Redesigning a minibinder against an acyl carrier protein

The surface this binder covers is a largely helical face of an actinomycete acyl carrier protein, where hydrophobic side chains lie among acidic ones and beside a stretch of loop. The binder is a helical protein of 72 residues. Every structure and outcome here is a computer prediction, and no binding has been measured.

Target sequence: MTFDAVFTGVLRRRLPLLGAGEDLPSDRTLADLGLDSLNAVELLFELEDALGVALPDDALRAENFQSADSLWRTVEAARSGSAADGAADNEADREDAA

Starting binder: SPEAREIWDEVMAEGPKSFSELLELMADNYIEYLAANGESDLSEIELNWRLIDFFGENYSELREFRRAARAQ

Each round makes substitutions in the best binder so far, called the reference, and compares the variant with it. The starting binder is the first reference.

1. Problem: True or false: S20R, Y59I and S60R would cost the binder some predicted binding. Solution: False; it gains in the model, and this variant becomes the reference. In binder helix 2, S20 only grazes target E42, whereas R20 forms a salt bridge with it, hydrogen-bonds to target N39 and lies against L38, despite the like charge of target R14 nearby. In helix 3, R60 pairs with target D57. I59 gives up tyrosine's contacts with target L44, P56 and E48 but keeps F45, D57 and L60. The arginines plausibly suit this acidic surface, though no substitution is tested alone.

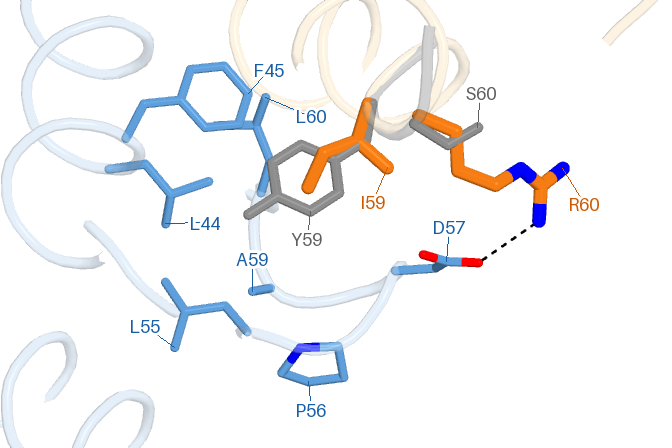
Y59I and S60R beside target F45, D57 and L60, with old side chains gray, new ones orange and target residues blue. In every panel, a dashed line is a polar contact in that particular model; the discussion ignores those that don't recur across predictions.

2. Problem: W49F, D53P, R60I and R66E: keep or toss? Solution: Toss; predicted binding worsens. In helix 3, positions 60 and 66 lose their salt bridges to target D57 and D49, and E66 brings negative charge to an acidic patch. P53 loses aspartate's hydrogen bond to the backbone of target A62, while F49 keeps target A62 but not Q66. The lost polar contacts are a likely cause.

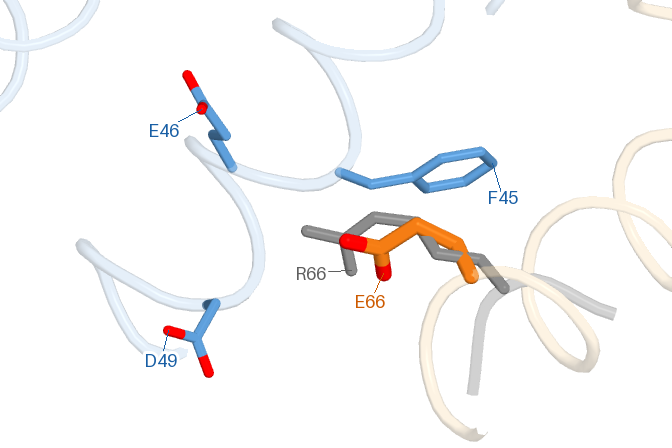
R66E near target F45, E46 and D49.

3. Problem: How would L23Y, I59V and R70K change modelled engagement with the target? Solution: They weaken it. In helix 2, Y23 trades target V41 for a hydrogen bond to S37, and binder R20 loses its hold on target L38 and N39, perhaps displaced by the bulky ring. V59 keeps isoleucine's partners. New salt bridges, from K70 to target D49 and from binder R66 to target E42, apparently fail to compensate.

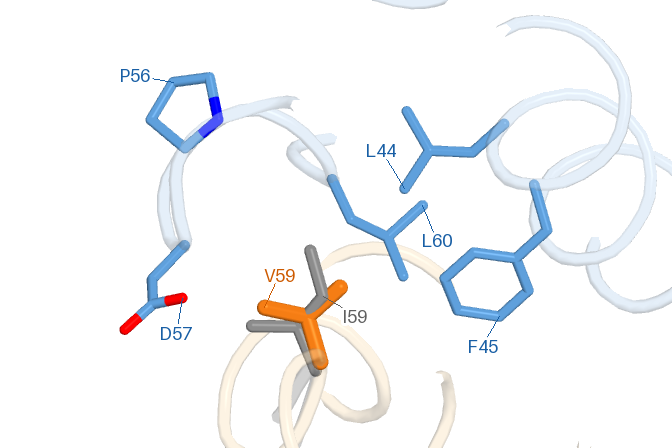
I59V beside target F45, D57 and L60.

4. Problem: Rate F19L, L62I and A69V as modifications to predicted binding. Solution: Neutral, most likely, so the reference stays. In helix 2, F19 covers target V41, E42 and F45, while the smaller L19 reaches only F45. I62 meets that ring as leucine does, and position 69 has no lasting target contact. Aliphatic side chains seem adequate around target F45.

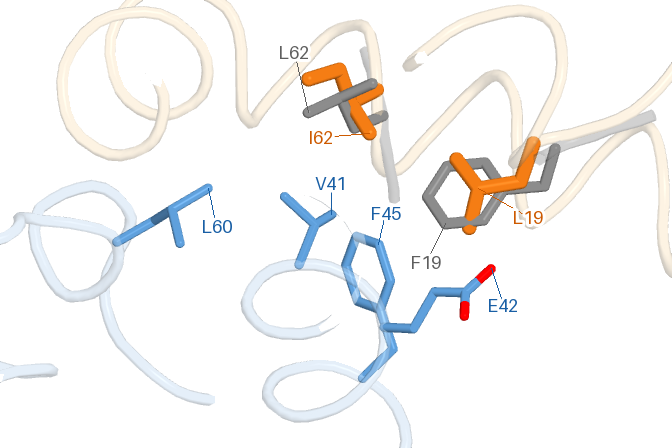
F19L and L62I near target V41, E42 and F45.

5. Problem: True or false: F19D, N48L and L62Q would cost the binder predicted binding. Solution: True, and the modelled loss is large. The variant cannot be placed reliably, so its contacts are unknown. In the reference, F19 and L62 rest against target F45, and N48 in helix 3 hydrogen-bonds to the backbone of target S37. Putting polar groups against the ring while removing that polar anchor could explain the result.

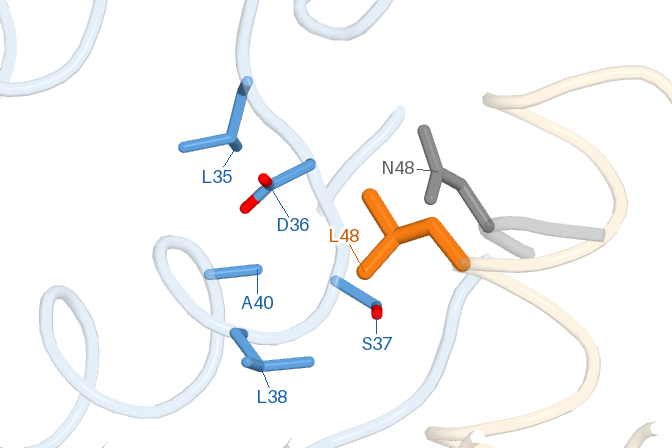
N48L near target D36 and S37, with the variant overlaid on the reference pose.

6. Problem: F19L and N48Q: keep or toss? Solution: Either; predicted binding is about the same, and the reference stays. Q48 preserves asparagine's contacts with target D36 and the S37 backbone and adds a hydrogen bond to the S37 side chain. L19 again touches only target F45, while binder I59 slips off that ring. Small gains and losses may cancel.

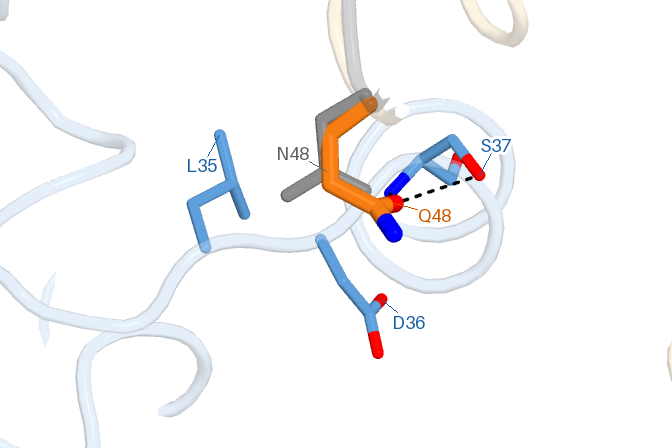
N48Q beside target L35, D36 and S37.

7. Problem: How would E3M, M12L, N48Q and W49A change modelled engagement? Solution: They strengthen it, giving a new reference. Q48 again adds its hydrogen bond to target S37. W49 lies on target A62 and Q66, whereas A49 scarcely reaches A62, so the large ring appears dispensable. Positions 3 and 12, in helix 1, make no steady target contact. Since N48Q brings no clear gain in round 6, the contacts leave this improvement largely unexplained.

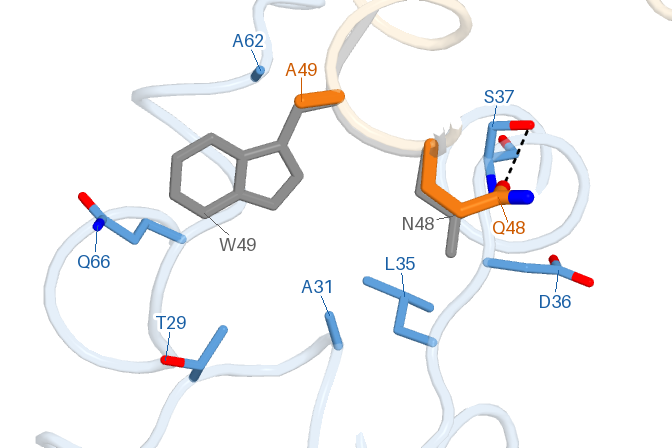
N48Q and W49A near target D36, S37, A62 and Q66.

8. Problem: Rate I52L and R63K as modifications to predicted binding. Solution: Harmful, most likely. In helix 3, I52 nestles among target S37, A40, L60, R61, A62 and F65. L52 loses S37, as does neighboring binder L51. K63 keeps target F45 and the salt bridge to E48 but loses arginine's links to D57 and the L55 backbone. Both isoleucine's branching and arginine's broad hydrogen-bonding head may matter.

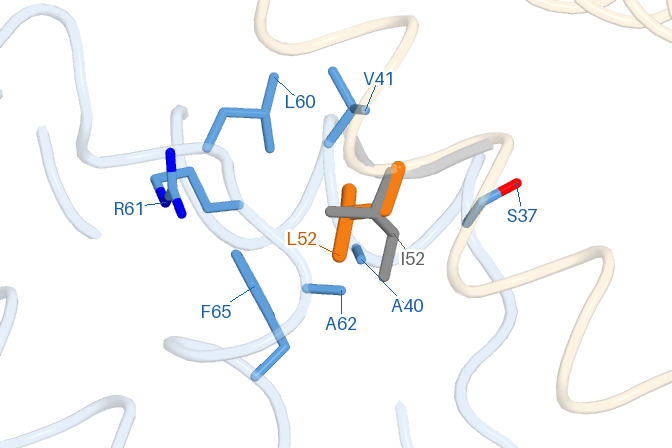
I52L among target S37, A40, L60, A62 and F65.

9. Problem: True or false: F19Y, L51A and G56S would cost the binder predicted binding. Solution: True; the computed loss is large. Y19 retains only target F45, A51 nearly lets go of target S37, and S56 presses on target L60, which glycine merely brushes. L19 sheds the same contacts as Y19 without evident harm, so tyrosine's hydroxyl, the gap at 51 or crowding at 56 are likelier explanations.

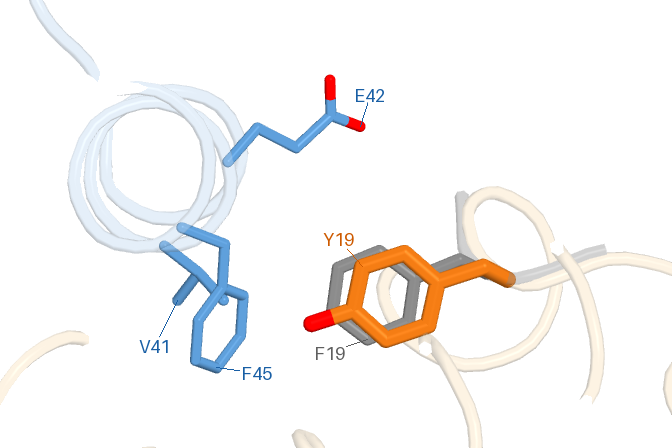
F19Y near target V41, E42 and F45.

10. Problem: A27L and L62A: keep or toss? Solution: Toss; the model expects weaker binding. In helix 2, L27 reaches target L38, which alanine hardly does. A62 in the binder still touches target F45, with less surface to offer than leucine. Crowding or thinner packing could be responsible, but the contacts do not settle it.

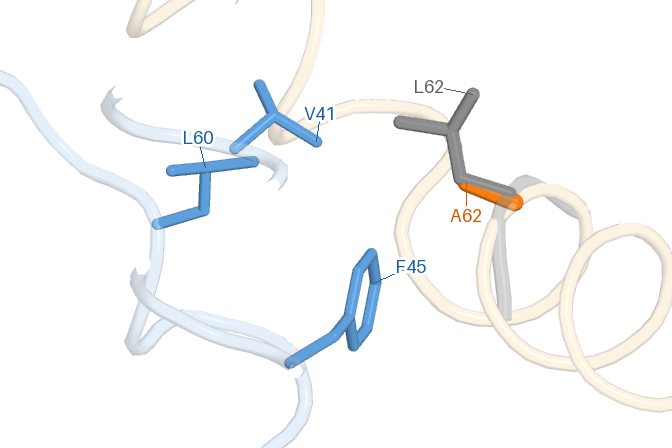
L62A near target V41, F45 and L60.

11. Problem: How would L23K, Q48A and F55M change modelled engagement? Solution: They weaken it greatly. A48 loses the hydrogen bonds to target S37. In helix 3, F55 spans target S37, L38 and V41, but M55 holds only V41. K23 gains a salt bridge to target E42, yet binder R20 loses target L38 and N39. One new charge pair seems a poor exchange for a loosened grip around target S37 and L38.

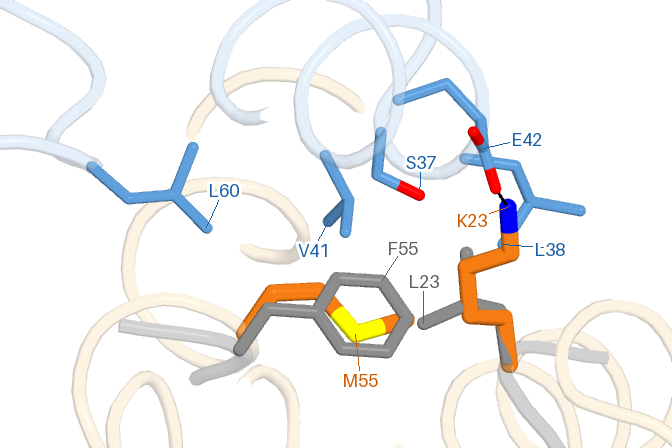
L23K and F55M beside target S37, L38, V41 and E42.

12. Problem: Rate E24M, R63F, R66Q and R70I as modifications to predicted binding. Solution: Harmful, most likely. F63 and Q66 still lie on target F45, but the salt bridges to target E48, D57 and D49 vanish, along with the hydrogen bond to its L55 backbone. Binder R60 also releases target D57, and R20 releases N39. M24 keeps target L38, and I70 makes no steady contact. Packing alone apparently cannot replace the arginines' charge pairing.

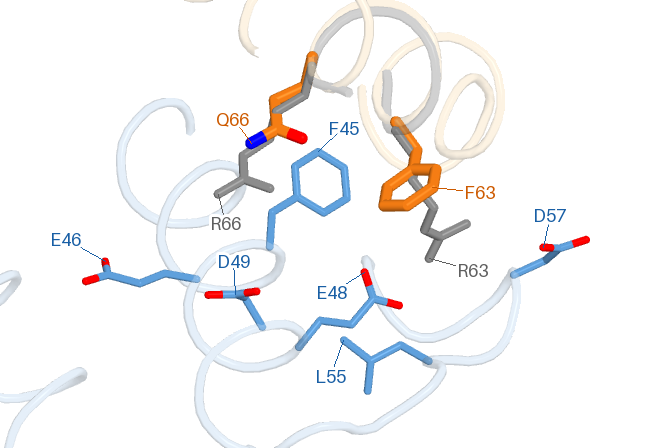
R63F and R66Q near target F45, E48, D49 and D57.

13. Problem: True or false: F19L and E61P would cost the binder predicted binding. Solution: False; it gains in the model, and the variant becomes the reference. L19 keeps only target F45, and position 61 in helix 3 has no steady contact before or after. Binder I52, I59 and R63 lose target F65, L60 and D57 respectively, so contacts do not explain the gain. F19L appears in neutral rounds, which hints that P61 helps by reshaping the helix or removing a negative charge, but it is never tested alone.

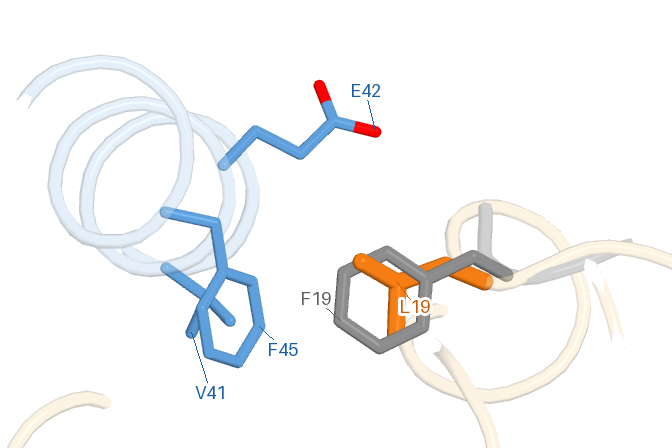
F19L beside target V41, E42 and F45.

14. Problem: Q48D and L51K: keep or toss? Solution: Toss; predicted binding is far worse. D48 still hydrogen-bonds to target S37, but no longer to its backbone, and it sets a negative charge beside target D36. K51 touches target S37 as leucine does, now carrying a charge. Repulsion and the cost of burying charges are plausible causes.

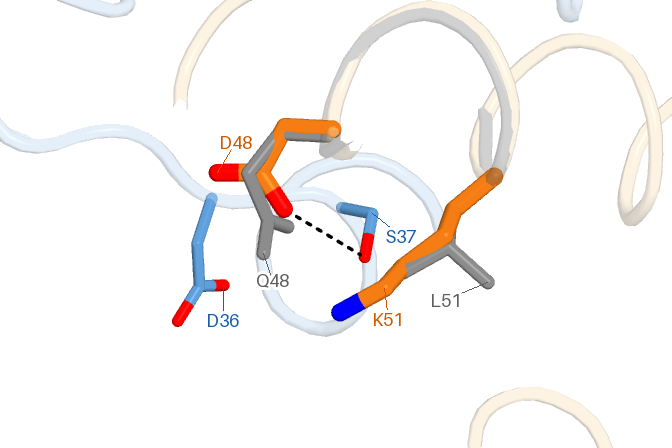
Q48D and L51K beside target D36 and S37.

15. Problem: How would R20E, F55L and R70K change modelled engagement? Solution: They weaken it sharply. E20 loses arginine's contacts with target L38 and N39 and barely reaches E42, whose charge it now shares. L55 in the binder also loses target L38, and K70 drops the salt bridge that R70 makes to target D49 in this reference. Uncovering L38 and breaking charge pairs may both contribute.

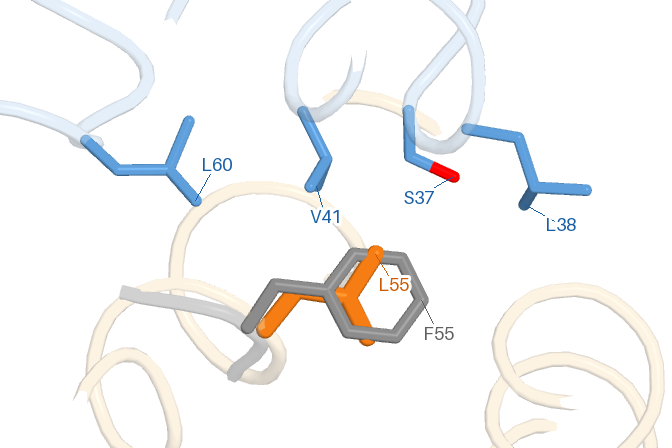
F55L near target S37, L38 and V41.

16. Problem: Rate S40G, Q48N and A69V as modifications to predicted binding. Solution: Neutral, most likely, and the reference stays. N48 hydrogen-bonds to the backbones of target L35 and S37, where glutamine uses the backbone and side chain of S37. Position 40, in a binder loop, and position 69 make no lasting contact. Either neutral amide seems to serve at 48.

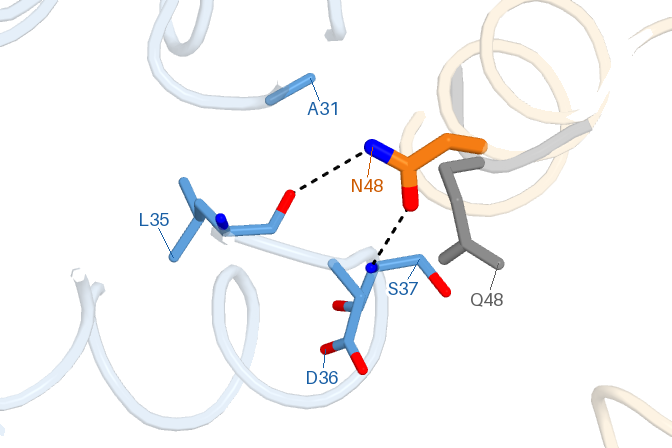
Q48N beside target L35, D36 and S37.

17. Problem: True or false: I45V and L51K would cost the binder predicted binding. Solution: True; modelled binding falls. In helix 3, V45 loses isoleucine's faint contact with target A31 and D32. K51 still meets target S37, so the contacts explain little. Both variants carrying L51K fare badly, suggesting that 51 prefers a hydrophobic side chain, while the larger drop in round 14 points to an added cost from Q48D.

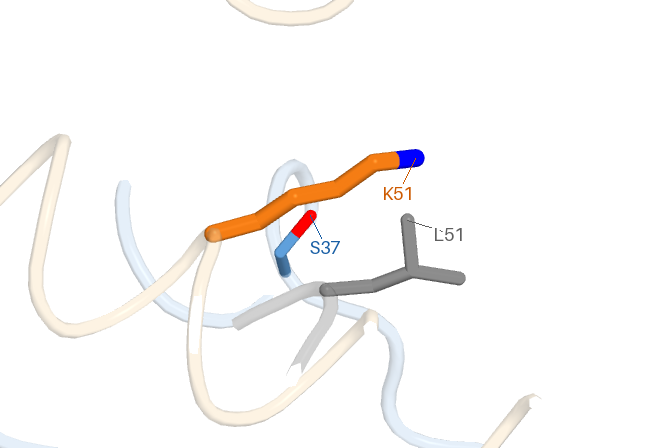
L51K beside target S37.

18. Problem: R20H, R63I and R66H: keep or toss? Solution: Toss; predicted binding falls a long way. H20 and H66 offer hydrogen bonds to target E42 and D49 in place of salt bridges, and H20 loses target L38 and N39. I63 keeps target F45 but not E48 or the L55 backbone. Binder R67 picks up target E48 without rescuing the design. Histidine, shorter and mostly uncharged, appears a poor stand-in for arginine.

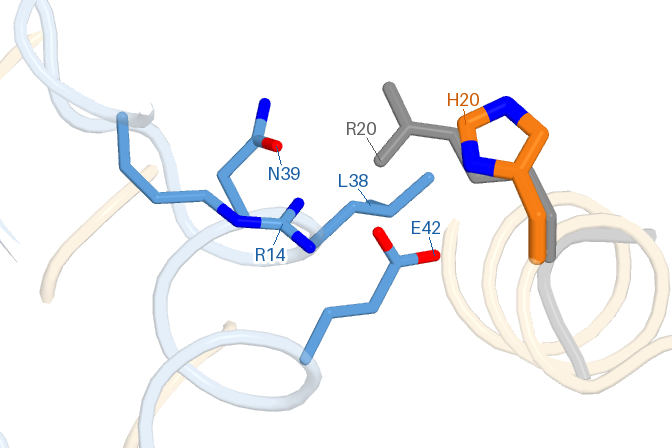
R20H near target R14, L38, N39 and E42.

The best design comes from round 13 and carries E3M, M12L, F19L, S20R, N48Q, W49A, Y59I, S60R and E61P. It is predicted to bind far better than the starting binder, with a confidently modelled interface.

Final binder: SPMAREIWDEVLAEGPKSLRELLELMADNYIEYLAANGESDLSEIELQARLIDFFGENIRPLREFRRAARAQ

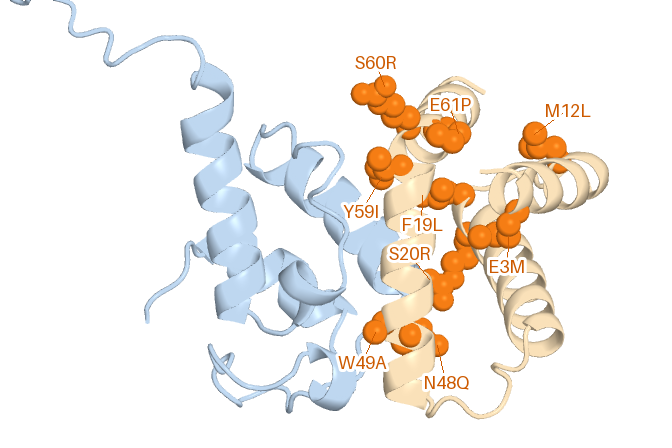
The final complex, with the target pale blue, the binder pale orange and side chains that differ from the start shown as orange spheres.

What does this target want from a binder? Substitutions come in groups, so preferences at single positions remain inferences. The predictions favor a hydrophobic center: binder F55 and L23 over target L38 and V41, L51 against target S37, I52 between target A40 and the L60 to A62 stretch, and leucine or phenylalanine at 19 with isoleucine at 59 against target F45. Position 48 favors glutamine or asparagine, which hydrogen-bond to the backbone of target S37, and binder D53 reaches the backbone of target A62.

Around that center, the predictions favor arginines at 20, 60, 63 and 66, paired with target E42, D57, E48 and D49 respectively, with R70 also reaching D49. They disfavor replacing those arginines, placing acids at 19, 20, 48 or 66, putting lysine or tyrosine at 23, shrinking 51, 55 or 62, and introducing a charge at 51.